The target, an HMA domain-containing protein from Cetobacterium: MKKTIWIKNFVSRENADNIKSVFTDIKEVDSITVDYDARTVVLKTSEVFSDAKIRELFKRANSTYEILKIE

The starting binder, an antibody Fv: VH: QVQLQQPGTDLVKPGASVKLSCKASGYIDTDVFFHWVKQRPGQGLEWIGNIHLGNGVINQNEKFKNKATLTVDKSSSTAYMHLSSLTSEDSAVYYCAILQEGEEYWGQGTTLTVSS VL: DIVMTQSQKFMSTSVGDRVSVTCKASQNIKKFVAWYQQKPGQSPKALIYSASHRFSGVPDRFTGSGSGTDFTLTISDVQSEDLTEYFCEQYYSYPATFGGGTKLEIK

A model of the two together, with the target as the first chain:
């Protein structure tokens, strides 16, 4: 599964690293790529993650990101 | 479905203060920002700032730092904006908005009139 | 602050036509532009984010384009309900700022 998360506000590179850390601890996550200039996160997984699960994982990273879209 | 409830009108005298409210009905996550926007006729839209419901983090337009104070009540899912030292320049419609699950929700706006 | 300029305050068009609303930023803002529609007496409605991506439920006749400083909202096959006001917004840096608006009127 591939999802692109569009973010309205990026606070810092440290916060982006926190998100990477949360997702890379999950066995079913193949990759997570943060593009600071585009304000996107690309998530690839071996199984389907719901949008609700993705939002919950962002919360676990103690993120204050405003997610525009998950697609 | 989320609705943002704002009082429709408020009439105040110059020099006074007012506290505008924006209450979310229905379920909202605490991981959202309440945005505040001012609209005067002929002046367009001005972004005042935002505040995170869960942790109170504020981003605010410097233009409004001595005019507007943003707060939230997490337990009631309500955002507040306190406007001080009111003048006729503060007469406007004030909107709140949130972004949740890929949708933008806007309140209907509060029309504030400052007149003597 | 980043100034967003909508040089046309009013534009005349007809139902069925194609119209383009323009917005110019005072500096490079990449693609961090949103477009809003506002009908009289109503709150704004978001149409476009990231210069070219439609919000859910926005009809295909609304398209956004541009990057850097020059941005365009194009409405193809204009409908009578589209004859209202449109604003651009930059969210590249705080504070977010809006264009002055463009009102579409019947020719």
């Amino acid at each position: 599964m591939k999802k692109t998360i569009w973010i309205k506000n990026f606070v810092s590179r440290e916060n982006a690293d926190n998100i990477k850390s949360v997702f890379t601890d999950i066995k079913e996550v193949d990759s997570i790529t943060v593009d600071y200039d585009a304000r996107t996160v690309v998530l690839k997984t071996s199984e389907v993650f719901s949008d609700a699960k993705i939002r919950e994982l962002f919360k676990r990273a103690n993120s204050t990101y405003e997610i525009l879209k998950i697609e | 479905q989320v609705q943002l409830q704002q009082p429709g009108t408020d009439l105040v005298k110059p020099g006074a203060s007012v506290k505008l409210s924006c209450k979310a009905s229905g379920y909202i996550d605490t991981d959202v920002f309440f945005h505040w926007v001012k609209q005067r006729p002929g002046q367009g839209l001005e972004w005042i700032g935002n505040i995170h419901l869960g942790n109170g983090v504020i981003n605010q337009n410097e233009k409004f730092k001595n005019k507007a104070t943003l707060t939230v009540d997490k337990s009631s899912s309500t955002a507040y904006m306190h406007l001080s030292s009111l003048t006729s320049e503060d007469s406007a419609v004030y909107y709140c908005a949130i972004l949740q699950e890929g949708e933008e929700y806007w309140g209907q706006g509060t029309t504030l009139t400052v007149s003597s | 602050d980043i100034v967003m300029t909508q040089s046309q305050k009013f534009m005349s068009t007809s139902v069925g036509d194609r119209v383009s609303v323009t917005c110019k930023a005072s500096q490079n803002i990449k693609k961090f532009v949103a477009w809003y529609q506002q009908k009289p007496g109503q709150s704004p409605k978001a149409l476009i984010y990231s210069a070219s991506h439609r919000f859910s439920g926005v009809p295909d006749r609304f398209t956004g384009s541009g990057s850097g400083t020059d941005f365009t909202l194009t409405i193809s096959d204009v409908q009578s309900e589209d004859l209202t006001e449109y604003f651009c917004e930059q969210y590249y840096s705080y504070p977010a700022t809006f264009g002055g608006g463009t009102k579409l009127e019947i020719k």

Binder residues carry the prefix H: (heavy chain) or L: (light chain), numbered sequentially along each chain; unprefixed residues belong to the target. All structures and shifts in binding described here are computed, and none has been checked by experiment.

The site spans strand residues Trp6, Arg39, Leu68 and Lys69, loop residues Lys8, Thr64 and Glu66, and helix residues Ala38, Arg55 and Lys59. The heavy chain forms a salt bridge from H:Asp29 to Lys59 and a hydrogen bond from H:His35 to Glu66, while the light chain covers Trp6, Lys8 and Arg39. Each mutant is made from, and compared with, the baseline: the best design so far.

## Mutant 1: CDR-H3 and CDR-L3

Changing H:Glu104 to Ser and L:Tyr92 to Arg gives a mutant that ranks lower than the starting design. In the baseline, H:Glu104 only grazes Lys8, and L:Tyr92 makes a backbone hydrogen bond with Arg39. The mutant cannot be placed reliably on the target, so its contacts are unknown. Removing an acid near Lys8 and adding a positive charge near Arg39 could both be unfavorable.

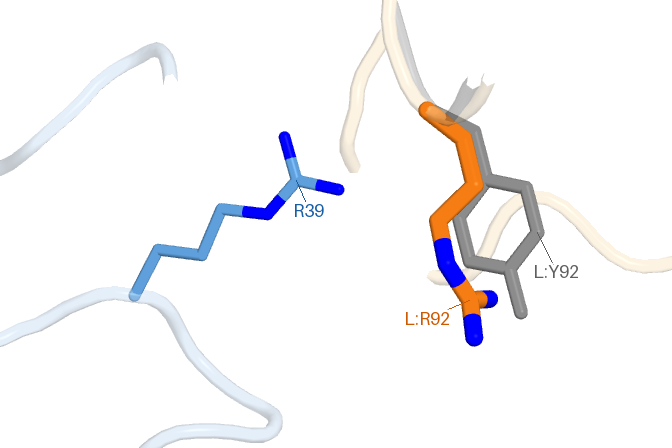
L:Tyr92 to Arg near Arg39, overlaid on the baseline pose, with the old side chain gray, the new one orange and target residues blue. In every panel, a dashed line is a polar contact in that particular model; the description keeps to bonds found in a majority of the models.

## Mutant 2: CDR-H1 and CDR-L1

With H:Phe33 to Asn and L:Phe32 to Leu, the design is less likely to bind, by the model. The heavy-chain ring lies against Thr64 and Glu66, and the light-chain ring against Ala38 and Arg39. Both give way to smaller side chains, but no dependable pose shows what follows, and neither change can be blamed alone.

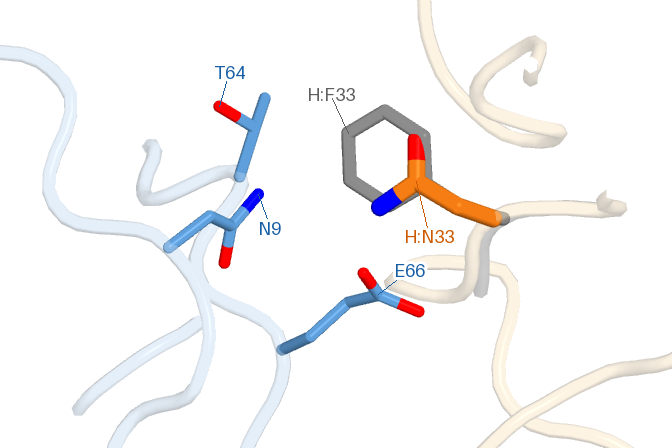
H:Phe33 to Asn beside Asn9, Thr64 and Glu66, overlaid on the baseline pose.

## Mutant 3: CDR-L3

L:Tyr91 to Met, on its own, ranks lower. The tyrosine rests against Lys8 and Leu68 and makes a backbone hydrogen bond with Arg39. The mutant's pose is uncertain, but flexible methionine may be a poor substitute for a flat ring that can support both a lysine chain and a leucine.

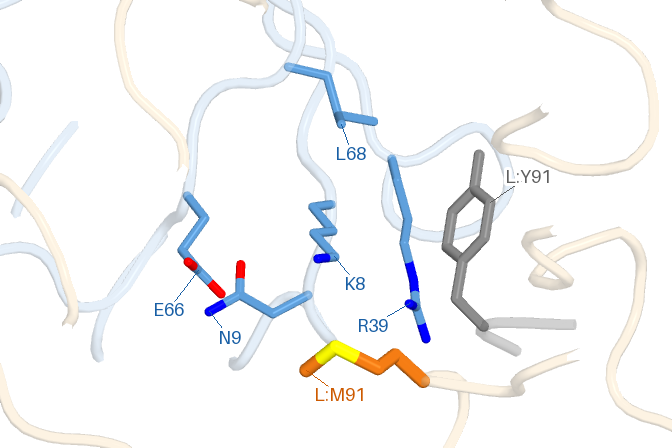
L:Tyr91 to Met, with Lys8, Arg39 and Leu68.

## Mutant 4: CDR-H3

H:Leu99 to Phe together with H:Gly102 to Pro also ranks lower. H:Leu99 sits against Glu66 and Leu68, while H:Gly102 brushes Arg55, Ile67 and Leu68. No trustworthy pose emerges. The larger ring may crowd the interface, or proline may forbid a loop shape that glycine allows.

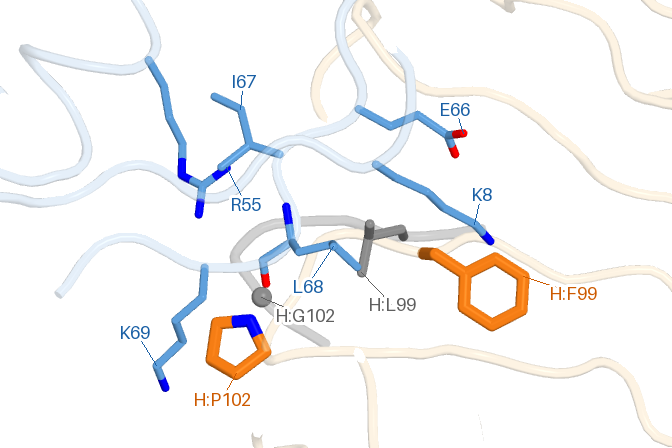
H:Leu99 to Phe and H:Gly102 to Pro near Arg55, Glu66, Ile67 and Leu68, overlaid on the baseline pose.

## Mutant 5: CDR-L1 and CDR-L2

After L:Phe32 to Lys and L:Ser50 to Met, binding is less likely, by the model. The original residues touch Ala38 and Arg39, and Trp6, respectively; the new contacts are unresolved. Lysine could be repelled by Arg39, and methionine may need more room than Trp6 leaves.

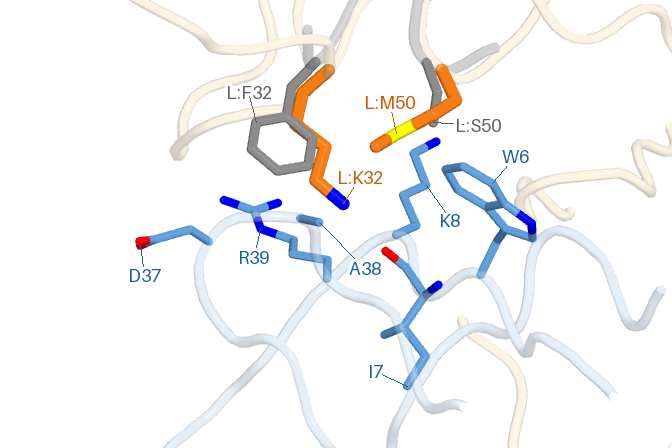
L:Phe32 to Lys and L:Ser50 to Met near Trp6, Ala38 and Arg39, overlaid on the baseline pose.

## Mutant 6: CDR-H1 and CDR-L3

Pairing H:Phe33 to Tyr with L:Tyr91 to Asp ranks lower. The first adds a hydroxyl to the ring beside Thr64 and Glu66, and the second removes the ring beside Lys8 and Leu68. Aspartate might seem a natural partner for Lys8, but it offers Leu68 little nonpolar surface. Without a reliable pose, this remains conjecture.

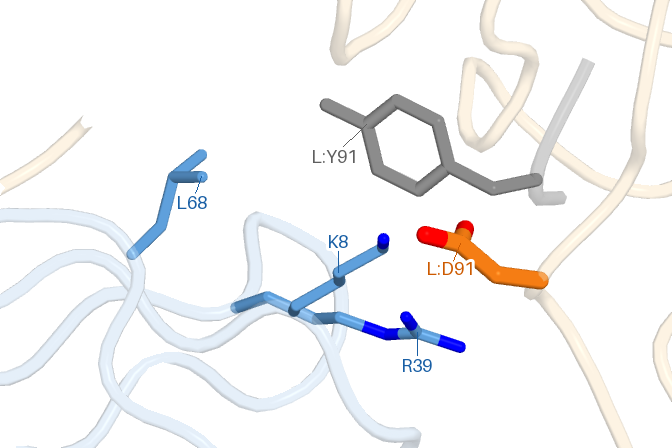
L:Tyr91 to Asp, with Lys8, Arg39 and Leu68.

## Mutant 7: CDR-H1 and CDR-H3

H:Asp31 to His plus H:Leu99 to Trp makes the design less likely to bind, by the model. The mutant's placement is too uncertain to read contacts from. Histidine gives up a negative charge next to Lys59, and tryptophan may be too bulky for the leucine's place against Glu66 and Leu68.

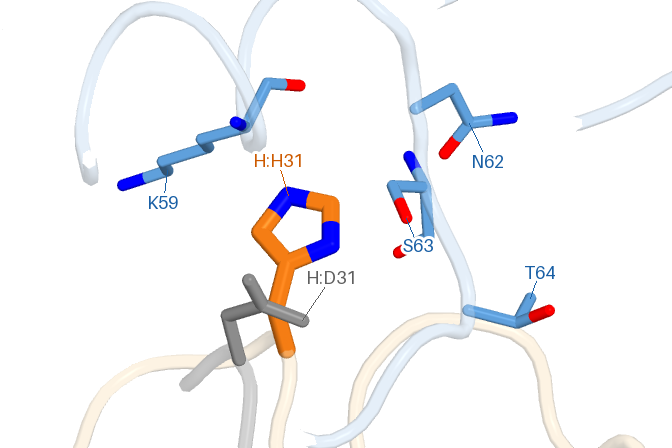
H:Asp31 to His, with Lys59, Ser63 and Thr64.

## Mutant 8: CDR-H3

The combination of H:Leu99 to Ile and H:Gly102 to Pro ranks lower, again with no clear pose. Isoleucine keeps the size of the side chain facing Glu66 and Leu68 but branches closer to the backbone. Proline, shared with mutant 4, is a reasonable suspect, although neither position is tested alone. The starting design is still the baseline.

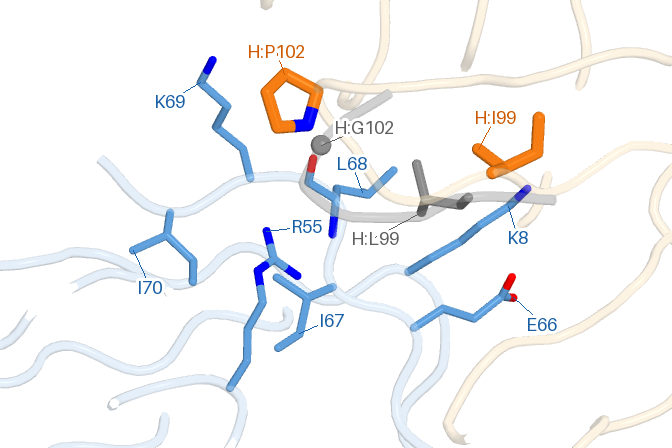
H:Leu99 to Ile and H:Gly102 to Pro near Arg55, Glu66, Ile67 and Leu68, overlaid on the baseline pose.

## Mutant 9: light framework and CDR-L3

L:Tyr49 to Phe with L:Ala96 to Trp ranks far higher and becomes the baseline. L:Phe49 keeps the tyrosine's contacts with Trp6, Leu68 and Lys69 while shedding the hydroxyl. L:Trp96 reaches Lys8, where alanine made no stable contact with the target.

Two unchanged residues also join in: L:Phe55 meets Leu68, and L:Glu89 forms a salt bridge with Lys8. That lysine now has aromatic neighbors and an acid for its charged tip, a plausible source of the gain. The credit cannot be divided between the two changes.

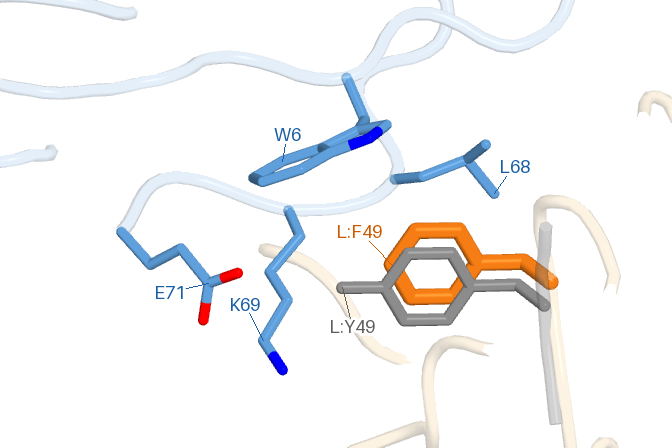
L:Tyr49 to Phe, with Trp6, Leu68, Lys69 and Glu71.

## Mutant 10: CDR-H1

H:Phe33 to Asn, now alone, ranks about level with the baseline and is not kept. Asparagine stays against Glu66 and replaces the ring's contact with Thr64 by a hydrogen bond to its backbone. L:Trp96 also gains contact with Val11. These gains may roughly offset the lost aromatic surface.

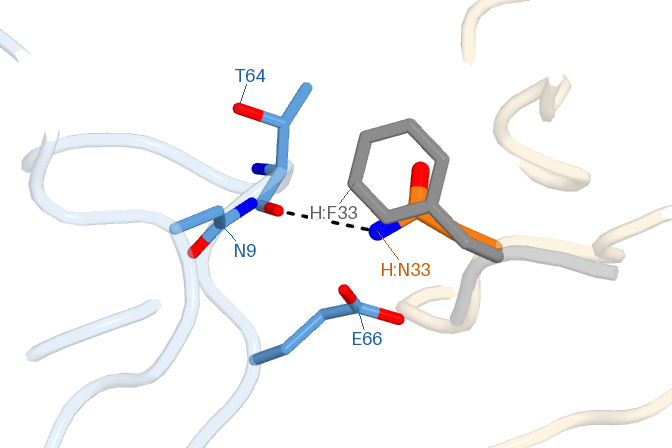
H:Phe33 to Asn, with Asn9, Thr64 and Glu66.

## Mutant 11: light framework

With L:Phe49 to Leu, the design is far less likely to bind, by the model. Leucine still touches Trp6, Leu68 and Lys69, but L:Phe55 loses its contact with Leu68. Being hydrophobic is apparently not enough here: a broad ring probably fills this patch better, even though both side chains reach the same partners.

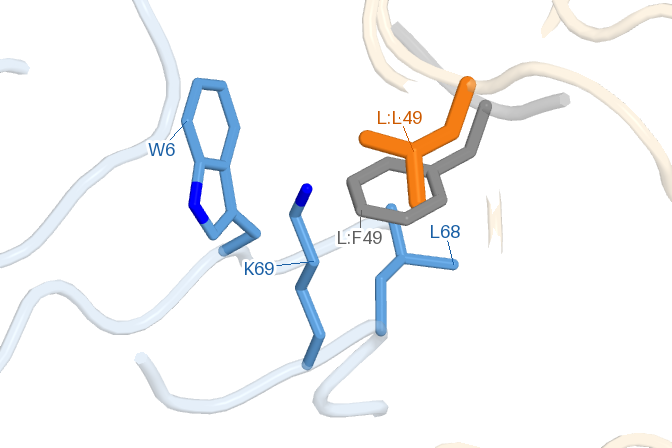
L:Phe49 to Leu, with Trp6, Leu68 and Lys69.

## Mutant 12: CDR-L2 and CDR-L3

L:Phe55 to Met combined with L:Tyr91 to Asn ranks lower. Methionine does not maintain the contact with Leu68. Asparagine keeps the backbone hydrogen bond with Arg39 but loses Lys8 and Leu68, and the L:Glu89 salt bridge disappears too. The backbone bond survives a change of side chain, whereas the packing around Lys8 and Leu68 seems to need the rings.

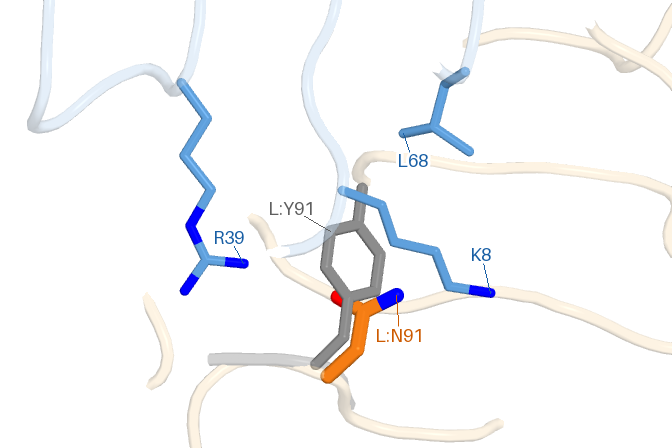
L:Tyr91 to Asn, with Lys8, Arg39 and Leu68.

## Mutant 13: CDR-H2 and CDR-L1

Changing H:Val57 to Thr and L:Phe32 to Leu makes the design more likely to bind, by the model, and both changes enter the baseline. Neither valine nor threonine at H:57 has a lasting target contact. L:Leu32 keeps Arg39 but lets go of Ala38, and a baseline salt bridge between L:Lys30 and Asp37 is lost, although those residues still touch. The contacts do not explain the gain, and neither change is isolated.

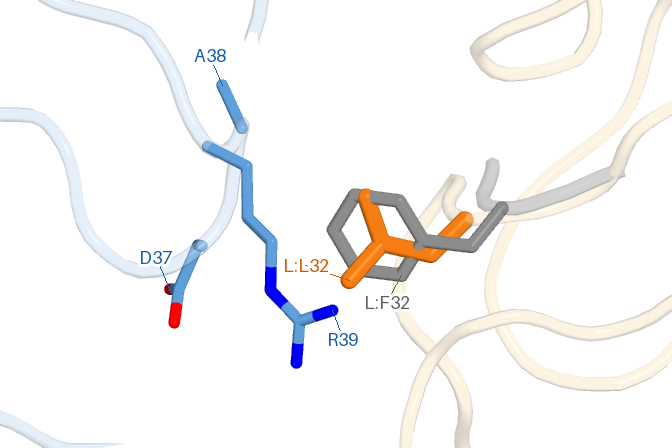
L:Phe32 to Leu, with Asp37, Ala38 and Arg39.

## Mutant 14: CDR-L1 and light framework

L:Leu32 to Phe and L:Phe49 to Tyr, which restore two starting residues, rank far lower. L:Phe32 regains Ala38, L:Tyr49 touches the same residues as phenylalanine, and L:Lys30 loses contact with Asp37. The hydroxyl may be costly to bury near Trp6 and Leu68, but the L:32 change could also be responsible. L:Trp96 is still present, so it does not sustain the ranking by itself.

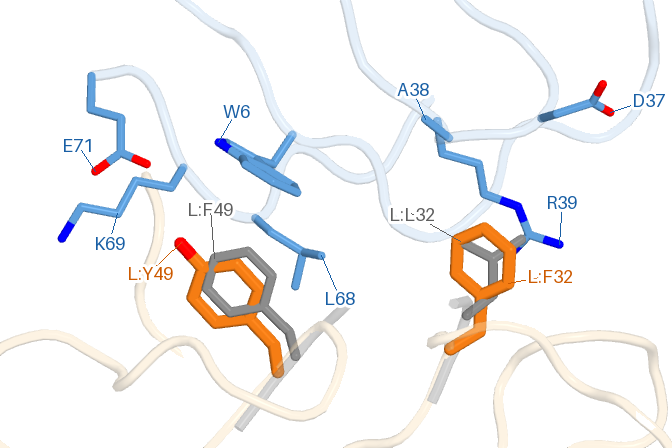
L:Phe49 to Tyr and L:Leu32 to Phe, with Trp6, Ala38, Arg39, Leu68 and Lys69.

## Mutant 15: CDR-L3

Binding is less likely, by the model, with L:Glu89 to Gln and L:Tyr91 to Met. Glutamine is similar in size to glutamate but uncharged, and the salt bridge to Lys8 goes. Methionine retains Lys8 and the backbone bond with Arg39 but misses Leu68. Either loss could matter, and the result agrees with mutant 3.

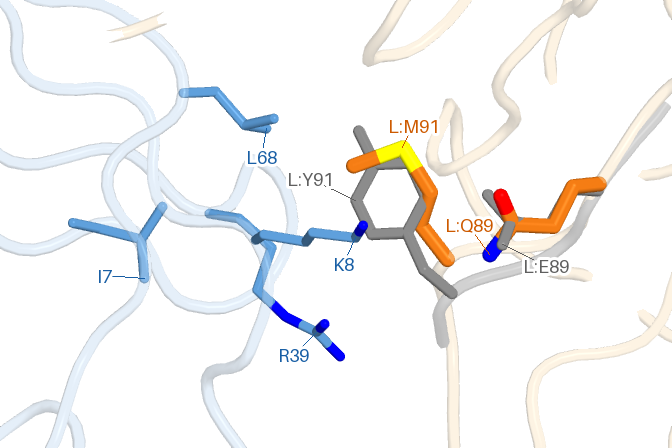
L:Tyr91 to Met and L:Glu89 to Gln, with Lys8, Arg39 and Leu68.

## Mutant 16: CDR-L3

The single change L:Glu89 to Tyr ranks far lower. The salt bridge with Lys8 gives way to a glancing contact, and L:Lys30 loses Asp37. A new hydrogen bond from L:Tyr94 to Asn9 does not compensate. Together with mutant 15, this suggests that Lys8 needs a negative partner here, although tyrosine's bulk may add to the cost.

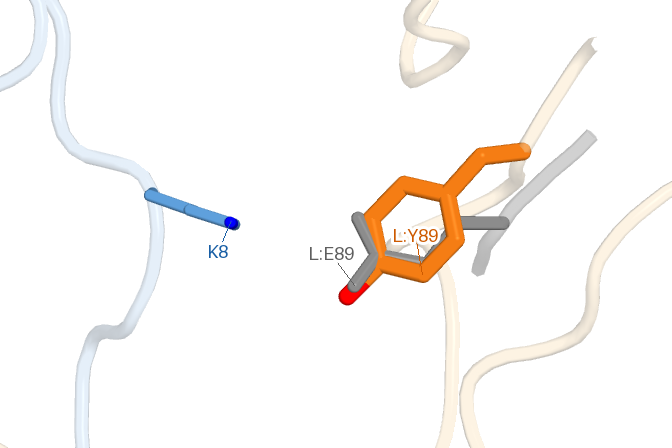
L:Glu89 to Tyr beside Lys8.

## Mutant 17: CDR-H1

H:Phe33 to Asn, made on the baseline from mutant 13, ranks higher and is kept. Where the ring simply lay against Thr64 and Glu66, asparagine hydrogen-bonds to the Thr64 backbone and to Glu66, staying close against the latter. Nearby, H:His52 gains contact with Ser63, and H:Asn55 hydrogen-bonds to it.

A small amide appears to suit this polar loop, but context matters. The same change is neutral in mutant 10, and with L:Leu32 it ranks lower in mutant 2, which lacks L:Phe49, L:Trp96 and H:Thr57.

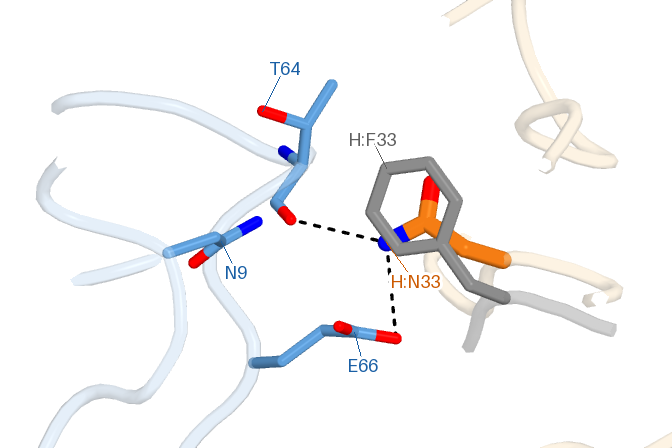
H:Phe33 to Asn, with Asn9, Thr64 and Glu66.

## What the predictions favor

Mutant 17 is the best design overall and ranks far higher than the start, with a confidently predicted interface. It carries H:Phe33 to Asn, H:Val57 to Thr, L:Phe32 to Leu, L:Tyr49 to Phe and L:Ala96 to Trp.

Its sequence: VH: QVQLQQPGTDLVKPGASVKLSCKASGYIDTDVNFHWVKQRPGQGLEWIGNIHLGNGTINQNEKFKNKATLTVDKSSSTAYMHLSSLTSEDSAVYYCAILQEGEEYWGQGTTLTVSS VL: DIVMTQSQKFMSTSVGDRVSVTCKASQNIKKLVAWYQQKPGQSPKALIFSASHRFSGVPDRFTGSGSGTDFTLTISDVQSEDLTEYFCEQYYSYPWTFGGGTKLEIK

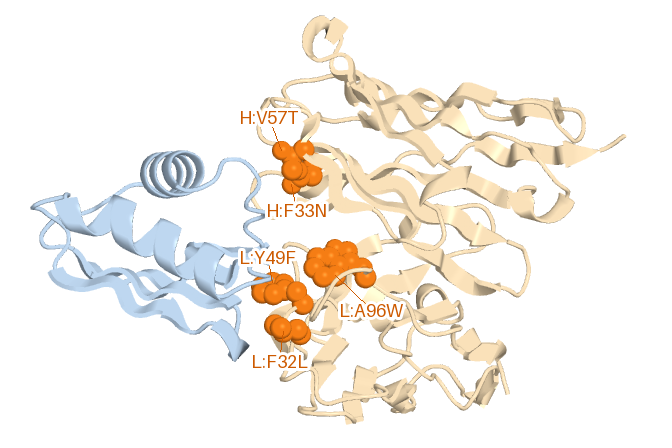
The final complex, with the target pale blue, the binder pale orange and side chains that differ from the start as orange spheres.

Around Lys8, the predictions favor an acid flanked by aromatics: L:Glu89 supplies the salt bridge, L:Tyr91 also reaches Leu68, and L:Trp96 extends to Asn9 and Val11. Over Trp6, Leu68 and Lys69 they favor phenylalanine at L:49, with L:Phe55 and H:Leu99 also covering Leu68.

The loop bearing Ser63, Thr64 and Glu66 is best met by hydrogen-bonding side chains: H:Asn33, H:His35, H:His52 and H:Asn55, with the benefit of H:Asn33 depending on the rest of the design. H:Asp29 pairs with Lys59 throughout the start and final designs, though it is never varied. Arg39 is held by backbone hydrogen bonds with L:Tyr91 and L:Tyr92 and by contact with L:Leu32.

The clearest things to avoid are leucine at L:49, tyrosine at L:89 and loss of the ring at L:91. Proline at H:102, larger residues at H:99 and positive charges near Arg39 are also disfavored, though only in paired changes without reliable poses.